The surface covered by this antibody Fv was mostly helical: two helical stretches of an antibiotic biosynthesis monooxygenase from Actinomycetes, the loops that follow them, and a few strand residues alongside. All complex structures were predicted, and effects on binding were computed from the modelled interfaces rather than measured.

Target sequence: MAVIRMHRFRVARGDLETLLAQRKRLIDGIRIANPGLTETRLTRLEDGTYLDTWRWDRAEHMLAAIAAAQGIPLVDATEALMLDASALTGEIIDERA

Starting Fv: VH: QVQLQESGPGLVKPSETLSLTCTVSGFTGTYFGVHWVRQAPGKGLEWLGVIWIEGLKYYNTPFTSRLTISVDTSKNQFSLKLSSVTAADTAVYYCARVKGSGFEHWGQGTLVTVSS VL: EIVLTQSPDFQSVTPKEKVTITCRASQSVSTYLHWYQQKPDQSPKLLIKHADELHSGIPSRFSGSGSGTDFTLTINSLEAEDAATYYCQQGRLMPFTFGQGTKLEIK

Folding the sequences together gives this model.
């Protein structure tokens, strides 16, 4: 079944534009190298924090991509902009368009 | 700089549970994970599984019924438990960390002998 | 699971010779193929990452090549200290897997 990986974080004033540009390059690279990333969405929440939601078609595709991302310079640079980040992963049990 | 060190008893009796701890220093970020790899004497390397700091984990298929990998973030410790051990589980056990899916950092390894 | 098959299993070599070790994957691993050196009673040491990137501190006589399913580790002028067992490892898909190893000995 499809899975969701979510990050919640803060962004320093003035860093959002850089984060969006790096995030685009990161996603483009991940999709070239790894199967299964079907959707991403970055949301600004009411408290001013951000929620980044990535949808994967299968858990094993997500897990391999996460391992491959560790220590890659673009990943490290992008994560550096995500202050106080936390992550959650979940299985999608119902989904409607 | 990331450093890893395994610890645990060197001798375990058959049918009992092998229990190891990996103490990690110098880690940061949201993608930090600790992998477990073992090597039977004179044999090759065998990947056991991985756990990330937030608790996400994956076990290699032959071990799914016997292996438990966990993390205690307050102690910077990662744990491995392998139940119902036999002589075939005698090995050097490593904890290791990847960078770009390659294992850049390894612990020194700890030998666990399964014997009566 | 992705099976990695190394060749040869064992090779006895003379110093200064060029040594080639191959690793074949049962399905594409793109460039997520890494090489390790392991000496007796030591942890494995990363040599080559992502098929062809020399890891920091590794002598330039080591090099790697390949993509997809066929990969090569080359030692261009073997030194006595290179006697060790060499492993390839794929990190493209879980479970991660290692080749069975190639033992090099010095004549």

Residues were numbered sequentially along each chain, without an antibody numbering scheme. Each variant was built on the working design, the best one up to that point. At first this was the starting Fv, which could not be placed reliably on the target.

## Variant 1: light-chain R92W

Light-chain R92W ranked lower than the starting design. It exchanged a flexible, charged side chain in CDR-L3 for a large aromatic one. Neither version had a dependable pose, so contacts could not explain the drop. Arginine stayed.

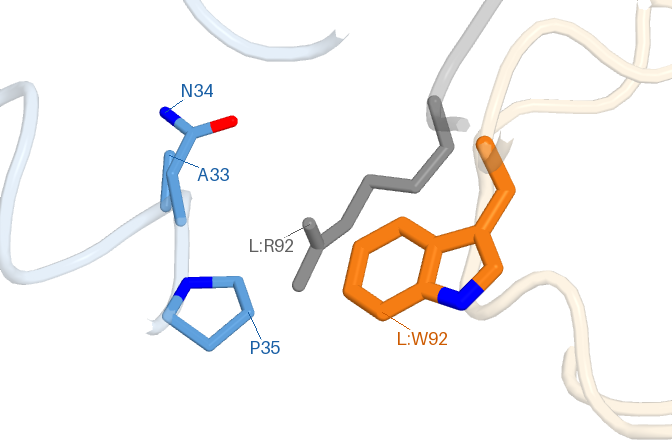
Light-chain R92W with target A33, N34 and P35, showing the old side chain in gray, the new one in orange and the target's residues in blue. Only one of the repeated predictions is pictured each time, with dashes for its possible hydrogen bonds; some don't hold up in repeat predictions, and the text doesn't count them.

## Variant 2: heavy-chain G33Y

Heavy-chain G33Y scored below the starting design and was dropped. Tyrosine added a ring where CDR-H1 had no side chain, and narrowed the backbone's range of shapes. Either might have mattered, but the placement of the Fv remained too uncertain to tell.

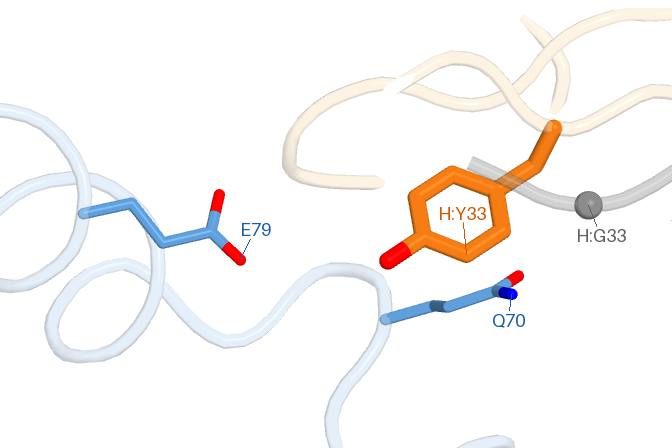
Heavy-chain G33Y, with target Q70 and E79.

## Variant 3: heavy-chain G33H and S101P

Together, heavy-chain G33H and S101P were expected to hurt binding. Histidine added bulk to CDR-H1, while proline constrained CDR-H3 and removed a backbone NH. With no trustworthy complex before or after, neither could be singled out, and neither was kept.

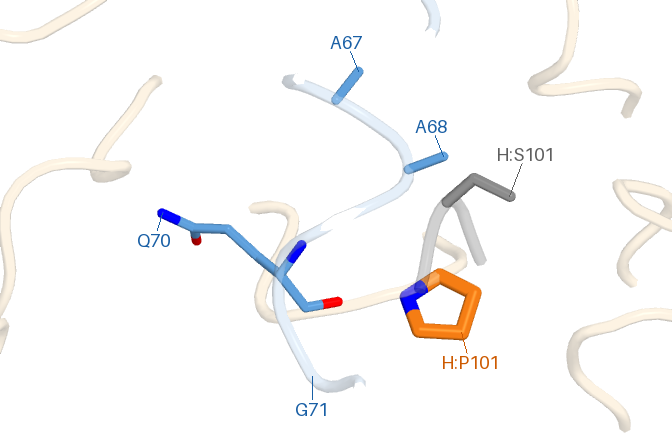
Heavy-chain S101P, with target A67, A68, Q70 and G71.

## Variant 4: heavy-chain T30F and light-chain M94W

The variant carrying heavy-chain T30F and light-chain M94W ranked lower than the start. Larger, aromatic side chains in CDR-H1 and CDR-L3 offered more hydrophobic surface, yet the Fv still found no definite position. The working design was unchanged.

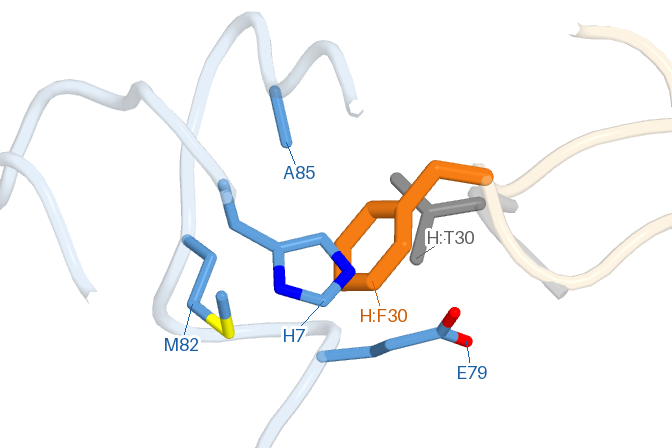
Heavy-chain T30F, with target H7, E79, M82 and A85.

## Variant 5: heavy-chain K99T

Heavy-chain K99T scored far above the start and became the working design. The complex was now well defined, with T99 of CDR-H3 resting against target G71. Beside it, heavy-chain G100 and S101 made backbone-to-backbone hydrogen bonds with target Q70 and A67, respectively.

Such bonds require the two main chains to lie close together. A short, neutral threonine plausibly suited this approach better than a long lysine, whose charge would be costly to bury. This remained an inference, since there was no reliable lysine complex to compare.

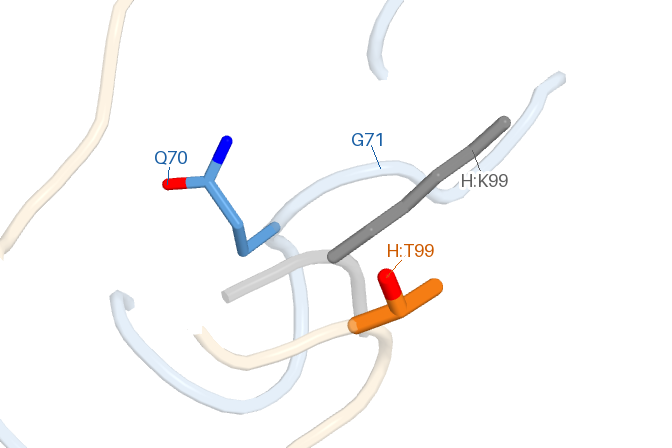
Heavy-chain K99T, with target Q70 and G71.

## Variant 6: heavy-chain V98I and S101R

With heavy-chain V98I and S101R, the Fv ranked far lower than the working design. V98 had nestled against target A67 and Q70, while S101 had bonded to the target A67 backbone and touched A68. The variant lost its defined pose. Both replacements were larger and may have crowded the close fit of CDR-H3, although their effects were not separated. Both were discarded.

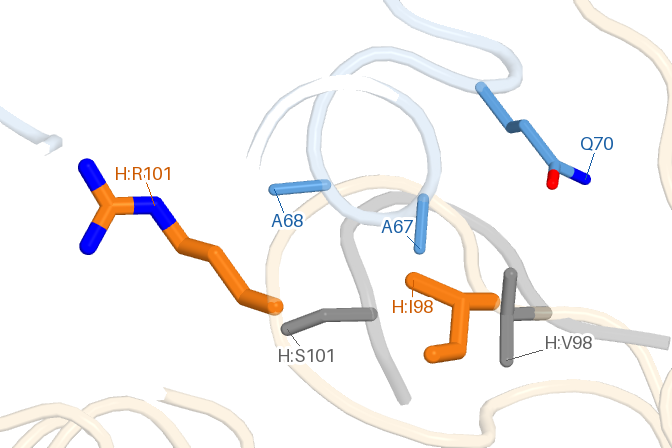
Heavy-chain V98I and S101R, with target A67, A68 and Q70.

## Variant 7: heavy-chain G100F and S101L

Heavy-chain G100F and S101L were expected to hurt binding severely and were not carried forward. The original residues had formed the main-chain hydrogen bonds to target Q70 and A67, and the variant could no longer be placed with confidence. Even a backbone bond depends on its side chain leaving room, and these bulky groups probably left too little.

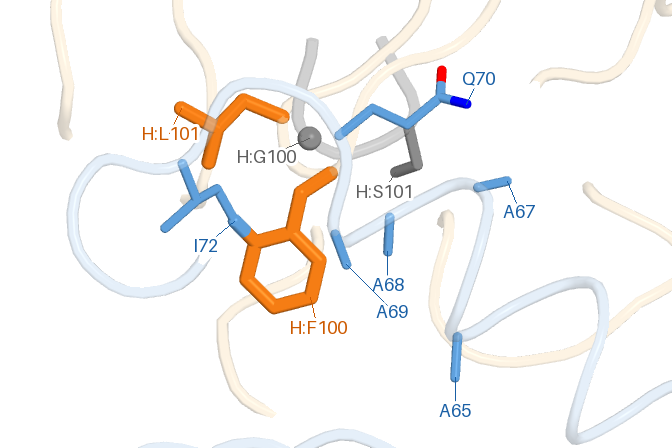
Heavy-chain G100F and S101L, with target A65, A67, A68, A69, Q70 and I72.

## Variant 8: heavy-chain G29P and F32Y

The pair of heavy-chain G29P and F32Y ranked higher, and both joined the working design. In CDR-H1, G29 had made no consistent contact, whereas proline grazed target Q70. The ring at position 32 only brushed that same glutamine, with or without the hydroxyl. Elsewhere, light-chain R92 lost its packing against target P35.

These contacts did not account for the gain. Proline may have steadied the loop, but it was not tested apart from the tyrosine.

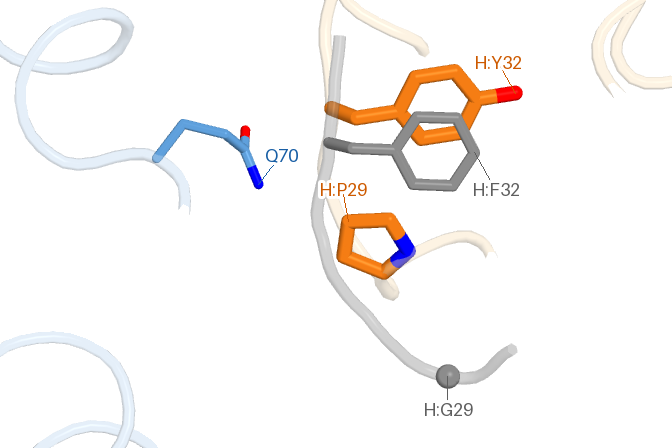
Heavy-chain F32Y and G29P, with target Q70.

## Variant 9: heavy-chain Y31N and light-chain S30T

Heavy-chain Y31N with light-chain S30T was expected to help binding, and both were retained. Heavy-chain position 31 kept its backbone hydrogen bond to target Q70, which evidently did not need the aromatic ring. In CDR-L1, serine had only skimmed target A33, while threonine packed against it. An added methyl group meeting a small nonpolar side chain was a reasonable explanation, though either substitution could have supplied the gain.

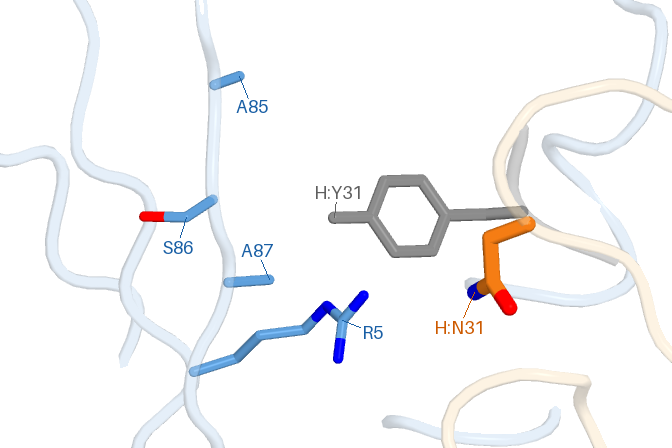
Heavy-chain Y31N, with target R5, A85, S86 and A87.

## Variant 10: heavy-chain S101Y and light-chain R92L

Heavy-chain S101Y and light-chain R92L scored far below the working design and were set aside. In that design, R92 hydrogen-bonded to the backbone of target A33 and again lay against target P35, while S101 sat at target A67 and A68. The variant had no convincing pose. A leucine side chain cannot donate a hydrogen bond, and tyrosine needs much more room than serine, so either or both could have been responsible.

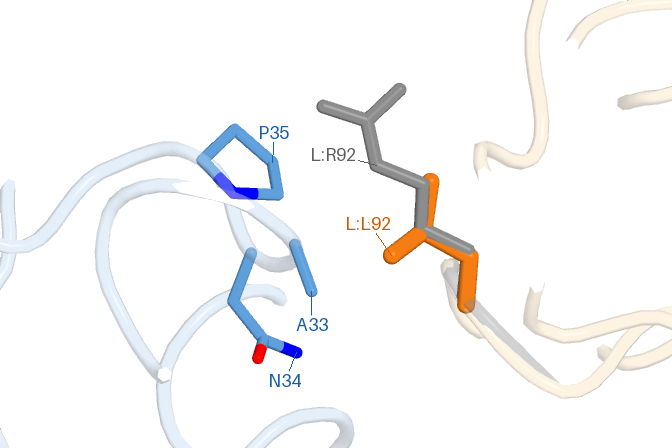
Light-chain R92L, with the variant laid onto the earlier design's pose beside target A33, N34 and P35.

## Variant 11: heavy-chain G33W and K57V

Combining heavy-chain G33W and K57V gave a variant that ranked far lower and was rejected. G33 had made only glancing contact with target Q70, as had K57 of CDR-H2 with target L63, yet the pose became uncertain. Losing such light contacts seemed an unlikely cause. Tryptophan may have lacked room, in line with the tyrosine and histidine variants at position 33, but a cost from K57V could not be excluded.

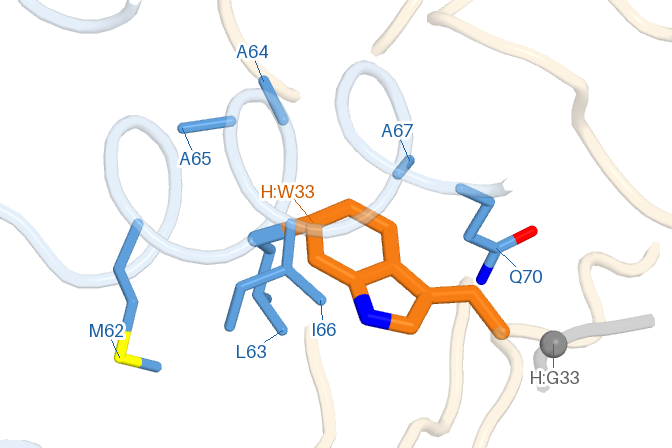
Heavy-chain G33W, with target M62 through A67 and Q70.

## Variant 12: heavy-chain Y58F and light-chain G91S

Heavy-chain Y58F plus light-chain G91S scored far below the working design, which stayed as it was. Y58 had leaned on target E60 and L63, and G91 had just reached target A64. No reliable placement survived these chemically modest changes. The tyrosine hydroxyl may have suited the neighbouring glutamate, or CDR-L3 may have needed glycine's small size, but the contacts did not settle the matter.

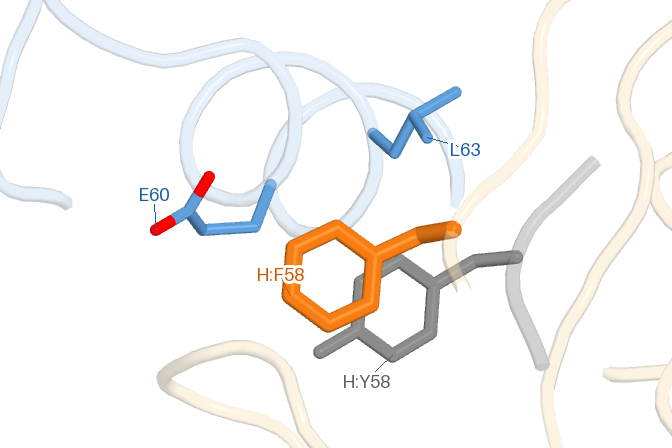
Heavy-chain Y58F, with target E60 and L63.

## Variant 13: heavy-chain S101Y and light-chain T30H

Heavy-chain S101Y, this time with light-chain T30H, was expected to hurt binding greatly, and neither was adopted. Histidine still met target A33, as threonine had. Tyrosine, however, lay against target I72, giving up serine's backbone bond to target A67 and its contact with A68.

Heavy-chain N31 also lost its bond to target Q70, and heavy-chain V98 and T99 parted from target A67 and G71. The pattern suggested that the ring had displaced the heavy-chain loops, although S101Y was never tested alone.

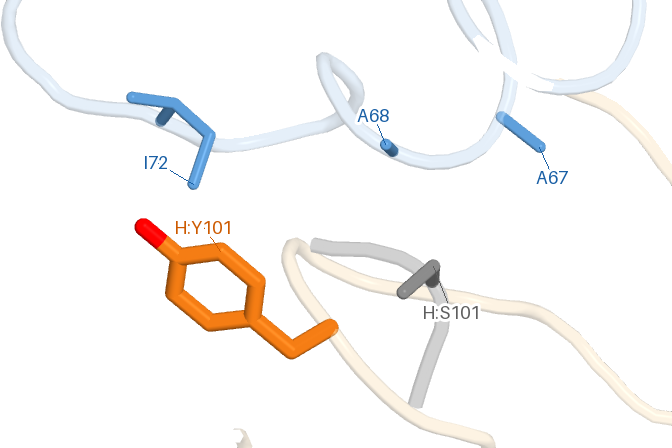
Heavy-chain S101Y, with target A67, A68 and I72.

## Variant 14: heavy-chain N31T and E54L

The Fv with heavy-chain N31T and E54L ranked far lower and was not kept. N31 had provided a backbone hydrogen bond to target Q70, and E54 of CDR-H2 a salt bridge with target R5. The new complex was poorly defined. Leucine could not pair with arginine's charge, making the salt bridge a likely loss, but the branched threonine might also have disturbed CDR-H1.

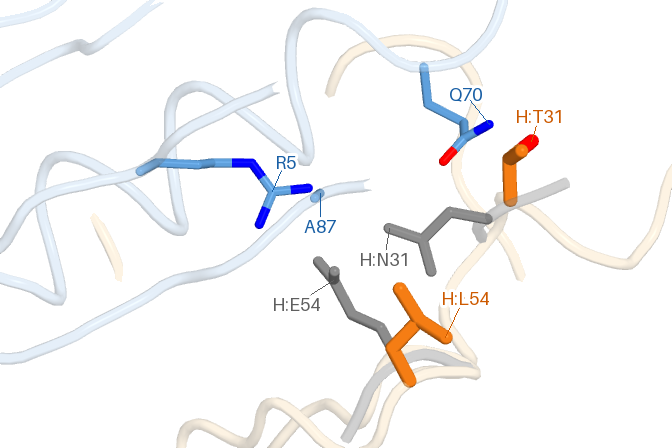
Heavy-chain E54L and N31T, with the variant laid onto the earlier design's pose beside target R5, Q70 and A87.

## Variant 15: heavy-chain T99L

Heavy-chain T99L scored below the working design, so threonine stayed. Leucine preserved the contact with target G71, but heavy-chain N31 lost its backbone bond to target Q70. Since both leucine and lysine ranked lower than threonine, charge alone could not explain the preference. The position seemed to favor a compact side chain, perhaps because longer ones shifted the neighbouring loops.

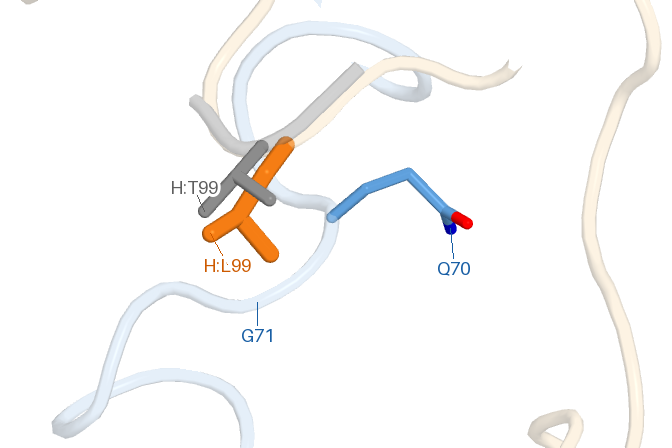
Heavy-chain T99L, with target Q70 and G71.

## The final design

The best design overall was variant 9, which ranked far higher than the start and had a confidently predicted interface. It carried heavy-chain G29P, Y31N, F32Y and K99T, with light-chain S30T.

Final Fv: VH: QVQLQESGPGLVKPSETLSLTCTVSGFTPTNYGVHWVRQAPGKGLEWLGVIWIEGLKYYNTPFTSRLTISVDTSKNQFSLKLSSVTAADTAVYYCARVTGSGFEHWGQGTLVTVSS VL: EIVLTQSPDFQSVTPKEKVTITCRASQSVTTYLHWYQQKPDQSPKLLIKHADELHSGIPSRFSGSGSGTDFTLTINSLEAEDAATYYCQQGRLMPFTFGQGTKLEIK

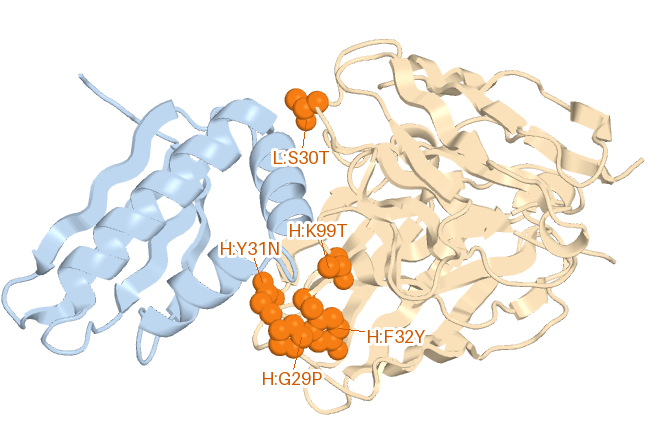
The whole final complex, with the target in pale blue, the binder in pale orange and the side chains that differ from the start as orange spheres.

## What the predictions favored

The predictions favored a compact CDR-H3 lying close along target A67 to G71. Heavy-chain V98 and T99 provided short side chains for packing, while G100 and S101 bonded backbone to backbone. Threonine at 99 was the only gain traced to a single substitution.

Around this core, the models paired nonpolar side chains with the helix face: heavy-chain W52, L56 and Y58 and light-chain M94 at target L63, and light-chain F96 at target A67. Light-chain T30, Y32, R92 and L93 covered target A33 to P35. The favored polar contacts were an acid at heavy-chain 54 facing target R5, a backbone bond from heavy-chain 31 to target Q70, and hydrogen bonds from light-chain Y32 and R92 to target N34 and A33.

The changes to avoid, judged largely from paired substitutions, were added bulk at heavy-chain 33 and 98 to 101, hydrophobic replacements for heavy-chain E54 or light-chain R92, and heavy-chain Y58F combined with light-chain G91S. Where the loops approached this target closely, the predictions preferred small side chains that let the backbones meet.